User: The target is holo-[acyl-carrier-protein] synthase from Spiroplasma: MNKIGIDIIEIKRLRNWKKLFKKILHEDEIKIFQKFNTKKRKNEFLAGRWAAKEALMKILNKDITMNLINIGYKNNKPVFLNEGYENYNISISHETKYCVAVAIDLDFKEA

The starting design is a 64-residue minibinder: GPSPEERRKIEHVIRVLGKDVRGRQAFLRNARRNGATPEEQRDARDTIATHQRFIRALIAVLNS

Modelled complex:
């Protein structure tokens, strides 16, 4: 049973984001994405959302259509907004080449 | 325990989160010089705490 999921996305894989973002981003996330002024910020956002959704899918042990997963913000922190995903906490971070995400089931107990 | 490939990925995630923490800690050390608002400082502290909690959880997975 998976209680923690991780993923790493190389940001350069998203150079051609114009074909990818609608497959990865929920329509509410597209509104945020379109406000960024630079290709760098757009690629980082897209990589972060992709990594976070892959991390969630590893906890759930399922393939989910990514644009159905809606990640927003509460208190400047990313959160899953979908009903039923309230118990999963996420962290998204990046450096020059990579974006990483961790998702944790909040009911996680030490084994 | 995690496979060798999973272990390498977890270690990479820990390194990236750690770098982010160190950058935010430096931001806080220079907060007066940078004119950082109380909100910016609180956001940095909260993010550091969250990342450190996730790093500890990932280390526990590596040691499982």
């Amino acid at each position: 049973m998976n209680k923690i999921g991780i993923d790493i996305i190389e940001i350069k894989r998203l150079r051609n984001w114009k074909k990818l973002f609608k497959k990865i981003l929920h329509e509410d996330e597209i509104k945020i994405f379109q406000k960024f002024n630079t290709k760098k910020r757009k690629n980082e956002f897209l990589a972060g959302r992709w990594a976070a959704k892959e991390a969630l899918m590893k906890i759930l042990n399922k393939d989910i259509t990514m644009n159905l997963i809606n990640i927003g913000y509460k208190n400047n922190k990313p959160v899953f907004l979908n009903e039923g995903y309230e118990n999963y906490n996420i962290s998204i971070s990046h450096e020059t080449k990579y974006c990483v995400a961790v998702a944790i089931d909040l009911d996680f107990k030490e084994a | 325990g995690p496979s060798p490939e999973e272990r390498r990925k977890i270690e990479h995630v820990i390194r990236v989160l750690g770098k982010d923490v160190r950058g935010r800690q430096a931001f806080l050390r220079n907060a007066r010089r940078n004119g950082a608002t109380p909100e910016e400082q609180r956001d940095a502290r909260d993010t550091i705490a969250t990342h450190q909690r996730f790093i500890r959880a990932l280390i526990a997975v590596l040691n499982s």

Where does it sit?

Reply: Two binder helices lie across the target's strands. The site includes the target's nonpolar I4, I6, I8, V100, V102 and I104, a stretch from N89 to E95, Y98, and a polar patch from N75 to K77. All structures and binding changes here are computed predictions, not measurements.

User: Binder K9, in helix 1, sits near the like-charged target K58. What's the verdict on K9I?

Reply: Unfavourable, with weaker predicted binding. This candidate cannot be placed reliably on the target, so contacts offer no explanation. The starting design remains the running best.

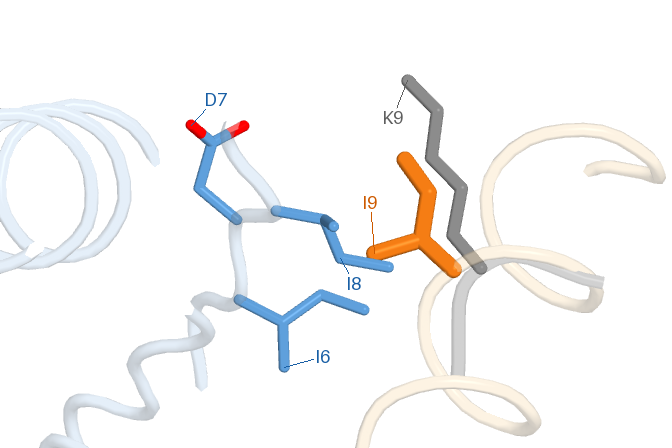
K9I laid onto the earlier design's pose near target I6, D7 and I8, with the old side chain gray, the new one orange and target residues blue. Throughout, dashed lines are the polar contacts of just the one model drawn; the text goes by what most predictions agree on, which may be fewer bonds.

User: Binder F54, in helix 2, rests against target N89, I90, S91, V102 and I104. If F54S were made, would you call the result a stronger or weaker binder?

Reply: Much stronger, by prediction. Serine hydrogen-bonds to target N89 and S91 and still meets V102. Binder H12 gains a hydrogen bond to target E95, and binder L17 reaches target S91 and V100, though binder L58 loosens from target I4. A small hydroxyl probably suits this polar spot and lets the helices settle. F54S is carried forward.

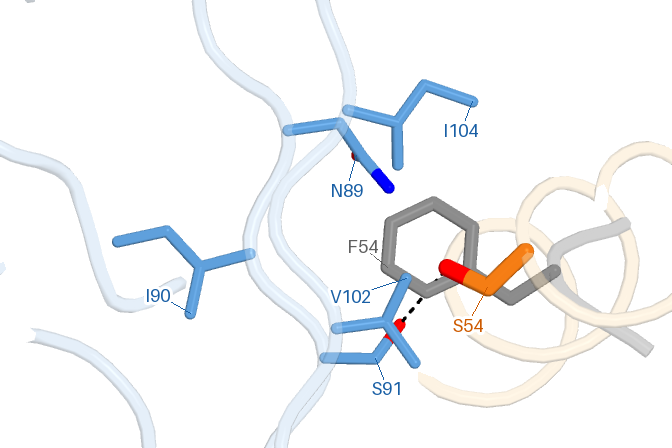
F54S beside target N89, I90, S91, V102 and I104.

User: Binder K9 now leans on target I8. Report the expected binding outcome of K9A relative to the running best.

Reply: Likely much impaired. Alanine only grazes target I6 and I8, and may be too short. Binder L17 also loses contact with target S91, and binder R53 its hydrogen bond to target N89.

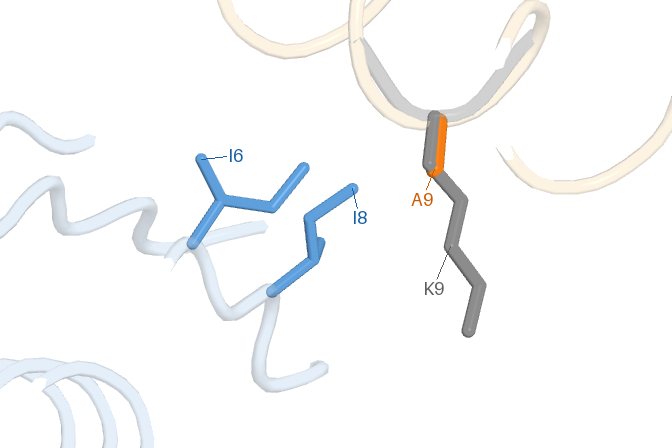
K9A beside target I6 and I8.

User: What's the verdict on K9P, replacing that same lysine against target I8?

Reply: Unfavourable: modelled binding weakens. Proline makes only glancing contact with target I6 and I8, and may also strain the helix.

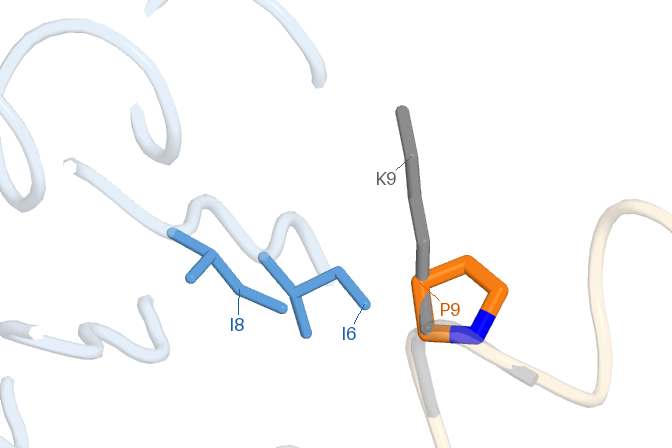
K9P with target I6 and I8.

User: Binder L17, in helix 1, lies against target S91 and V100. Would L17K make a stronger or weaker binder?

Reply: Much weaker, in the prediction. No dependable binding arrangement emerges. One possible cause is the cost of putting a charge beside the target's nonpolar V100.

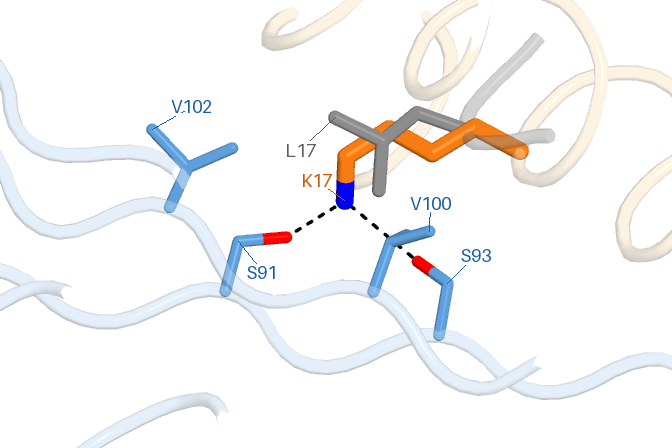
L17K near target S91, S93, V100 and V102.

User: Binder H51, in helix 2, touches and hydrogen-bonds to target S91. Report the expected outcome of H51M.

Reply: Likely comparable to the running best, which stays. Methionine brushes target S91, I92 and S93 without that bond, and other contacts lapse, including binder H12's bond to target E95. The contacts don't explain why this is tolerated.

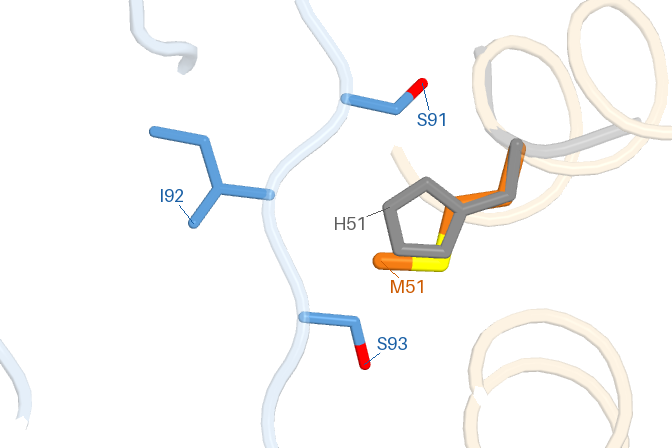
H51M beside target S91, I92 and S93.

User: Binder I10, in helix 1, just grazes target I6. What's the verdict on I10K?

Reply: Unfavourable, with weaker binding expected. Yet lysine makes fuller contact with target I6, and binder L58 regains target I4. A charge next to a nonpolar surface may cost more than those contacts return.

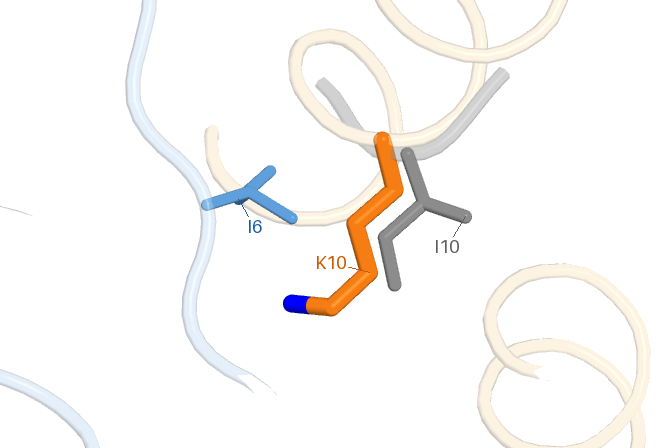
I10K next to target I6.

User: Binder A57, in helix 2, sits against target I4. Would A57S give a stronger or weaker binder?

Reply: Weaker, as modelled. Serine only skims target I4 and I104, while binder L17 loses target S91 and binder R53 its bond to target N89. These isoleucines probably favor a methyl group over a hydroxyl.

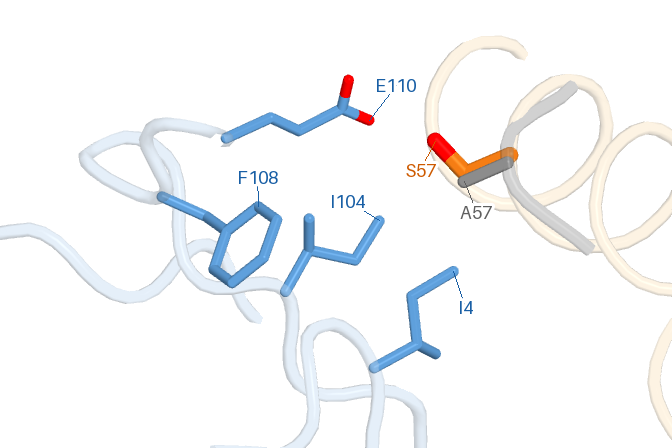
A57S with target I4, I104, F108 and E110.

User: Binder S54 hydrogen-bonds to target N89 and S91 and contacts V102. Report the expected outcome of S54T.

Reply: Likely much impaired. Threonine keeps the bond to target S91 and meets V102 and I104, but drops the bond to N89. Binder H12 also loses its interactions with target E95 and Y98. Even one extra methyl group seems to disturb how the helices sit.

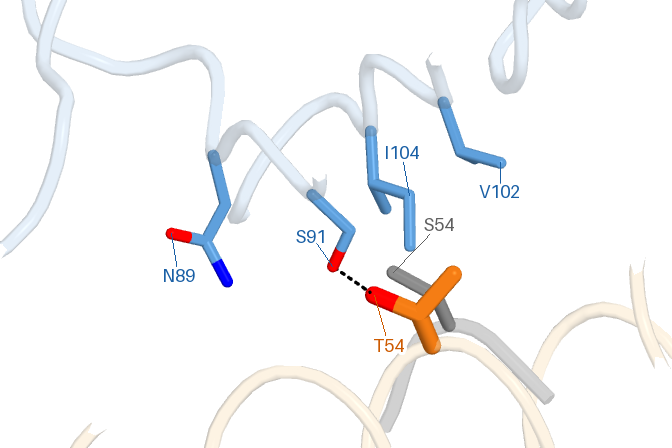
S54T among target N89, S91, V102 and I104.

User: Back to binder L17, against target S91 and V100. What's the verdict on L17F?

Reply: Very unfavourable, with far weaker predicted binding. The ring spreads over target S91, I92, S93, V100 and V102, but binder H51 fits less closely against target S91, and binder R53 loses its bond to target N89. The bulk plausibly displaces helix 2.

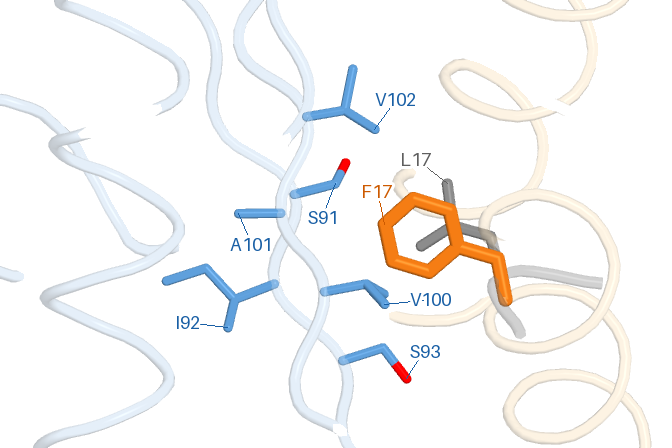
L17F with target S91, I92, S93, V100 and V102.

User: If K9N replaced the binder lysine lying against target I8, would binding be stronger or weaker?

Reply: Neither; it is predicted to be comparable, and K9 stays. Asparagine preserves the contact with target I8. This suggests that a polar side chain reaching it suffices, with no positive charge needed.

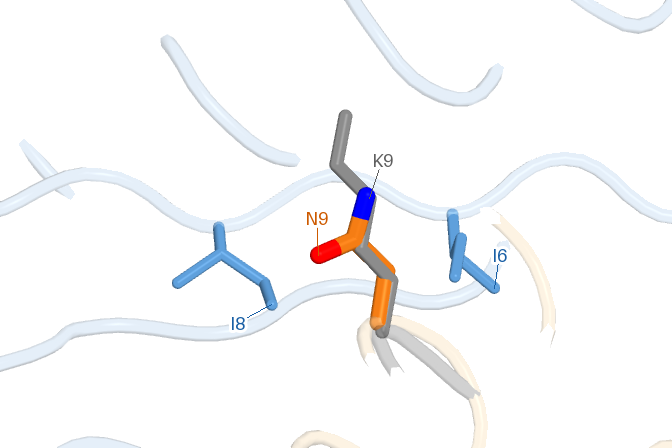
K9N near target I6 and I8.

User: Binder D46, in helix 2, has only faint contact with target N75. Report the expected outcome of D46E.

Reply: Likely improved. Glutamate lightly contacts target N75, N76 and K77, and binder R53 settles against target N89. The extra length may bring the negative charge nearer target K77, although no salt bridge is evident. D46E joins F54S in the running best.

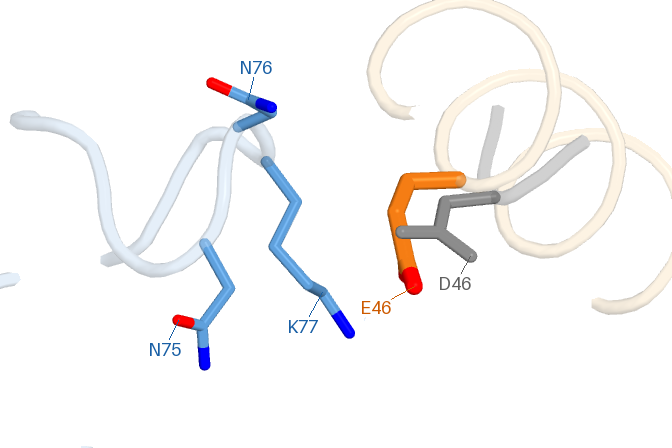
D46E beside target N75, N76 and K77.

User: Binder T50, in helix 2, rests on target S91 and makes backbone hydrogen bonds to N89 and S91. What's the verdict on T50S?

Reply: Very unfavourable: computed binding falls sharply. Serine hydrogen-bonds to target N89, S91 and the backbone of I90, so a shortage of bonds doesn't explain it. Threonine's methyl may supply a close fit against target S91 that serine lacks.

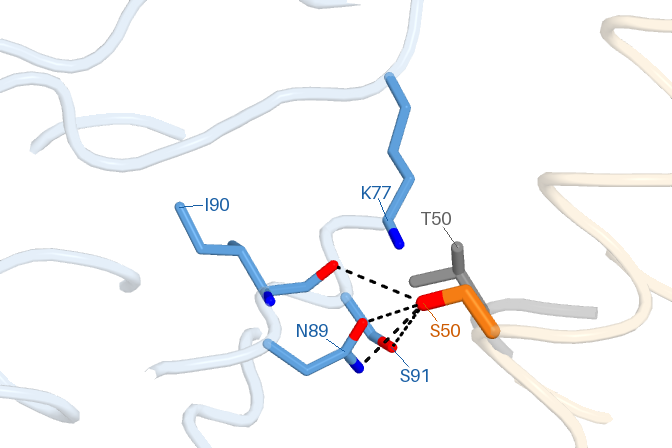
T50S with target K77, N89, I90 and S91.

User: Binder L58, in helix 2, skims target I4, I6 and V102. Would L58F be a stronger or weaker binder?

Reply: Much weaker, by prediction. The candidate's placement is too uncertain to assign contacts. Perhaps the rigid ring has no room here.

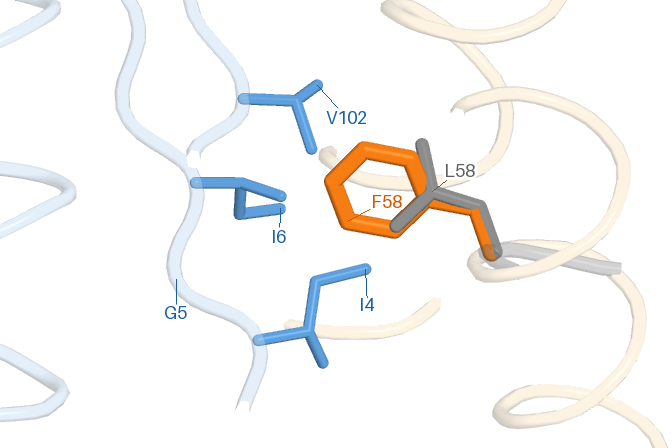
L58F laid onto the earlier design's pose, with target I4, G5, I6 and V102.

User: Binder H51 still touches and hydrogen-bonds to target S91. Report the expected outcome of H51Q.

Reply: Likely much impaired. Glutamine bonds to target S93 instead. Binder D43 gains a bond to target N76, but binder H12, V13 and L17 lose interactions with target E95, I8 and S91, respectively. Since methionine is tolerated without histidine's bond, the trouble may be that the new bond shifts the binder.

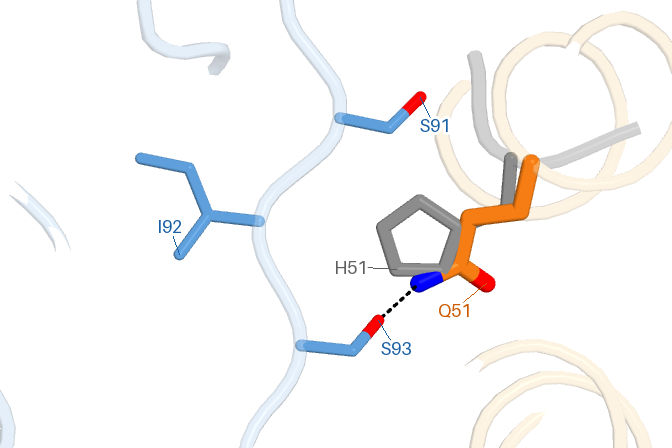
H51Q near target S91, I92 and S93.

User: What's the verdict on L17E, at the binder leucine touching target S91 and V100?

Reply: Very unfavourable, with far weaker modelled binding. Glutamate hydrogen-bonds to target S91, but bonds from binder H12, D20 and T50 to target E95, S93 and N89, respectively, disappear. Burying a charge in place of leucine is probably costly.

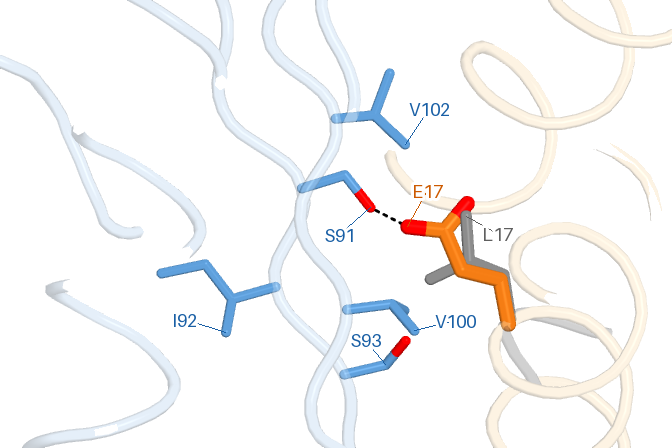
L17E among target S91, I92, S93, V100 and V102.

User: Binder H12, in helix 1, contacts target I8 and Y98 and hydrogen-bonds to E95. Would H12F make a stronger or weaker binder?

Reply: Stronger, in the prediction. Phenylalanine gives up the bond but lies against target I8, E95, Y98 and V100, while binder V16 reaches target H94. Broader nonpolar contact apparently outweighs the loss. The running best becomes H12F+D46E+F54S.

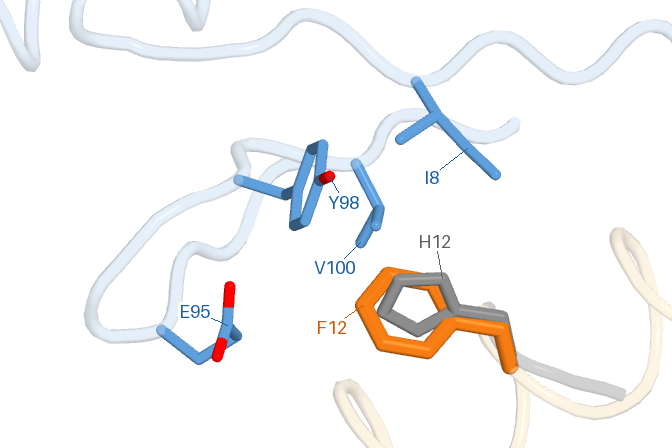
H12F with target I8, E95, Y98 and V100.

User: Binder L17 still meets target S91 and V100. Report the expected outcome of L17Y.

Reply: Likely much impaired. Tyrosine hydrogen-bonds to target S91 and the backbone of V102, and also contacts S93 and V100. However, binder F12 loses target E95 and V100, and binder V16 loses target S93. As with L17F, a large ring seems to gain contacts at its neighbours' expense.

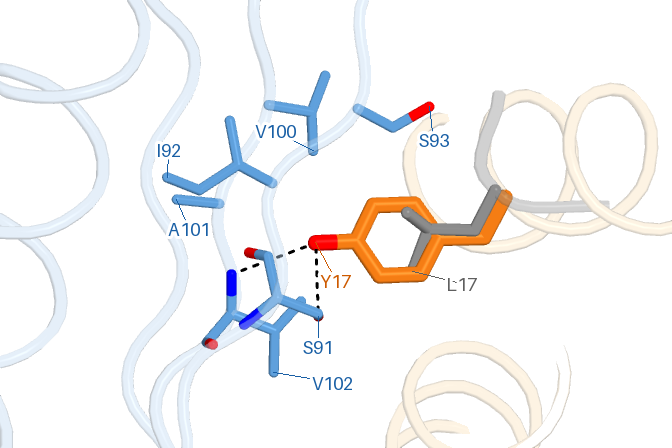
L17Y beside target S91, I92, S93, V100 and V102.

User: Binder E39, in helix 2, only brushes target N76. What's the verdict on E39Q?

Reply: Neutral. Predicted binding is about unchanged, and the replacement isn't kept. Glutamine has no lasting contact with the target, which suggests a peripheral position.

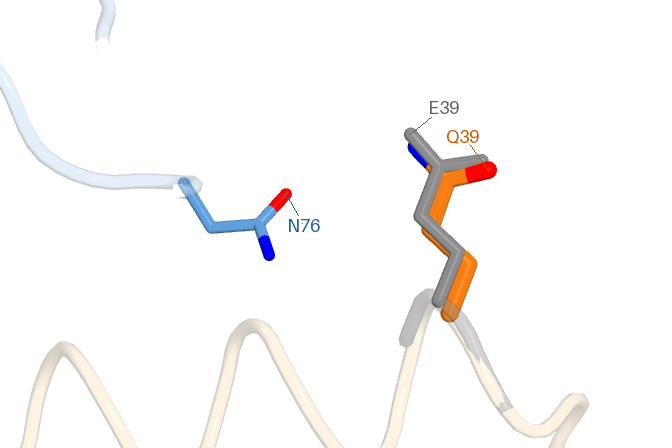
E39Q near target N76.

User: Which design is best overall?

Reply: H12F+D46E+F54S, with a confidently modelled interface and far better predicted binding than the start: GPSPEERRKIEFVIRVLGKDVRGRQAFLRNARRNGATPEEQRDARETIATHQRSIRALIAVLNS

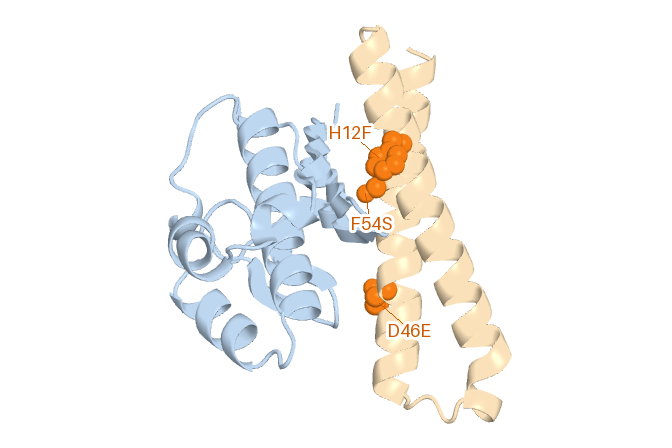
The whole final complex, target pale blue and binder pale orange, with the side chains changed by H12F+D46E+F54S as orange spheres.

User: What does this target want from a binder?

Reply: The predictions favor a largely nonpolar face on helix 1. Aromatic F12 and aliphatic V13, V16 and L17 cover the surface around target I8, Y98 and V100. Alongside them, binder D20 hydrogen-bonds to target S93, and lysine or asparagine at binder position 9 reaches target I8.

On helix 2, they favor closely fitted polar groups around target N89 and S91: above all a small serine at 54, with threonine at 50 and arginine at 53. Position 51 accepts histidine or methionine. Binder E46 extends toward target N76 and K77, while a small, nonpolar A57 suits target I4.

They disfavor charges or aromatic rings at binder position 17, extra bulk at 54 or 58, serine at 50 or 57, glutamine at 51, lysine at 10, and isoleucine, alanine or proline at 9. Extra contacts at one position are no assurance of better predicted binding, especially when they come with losses elsewhere along the helices.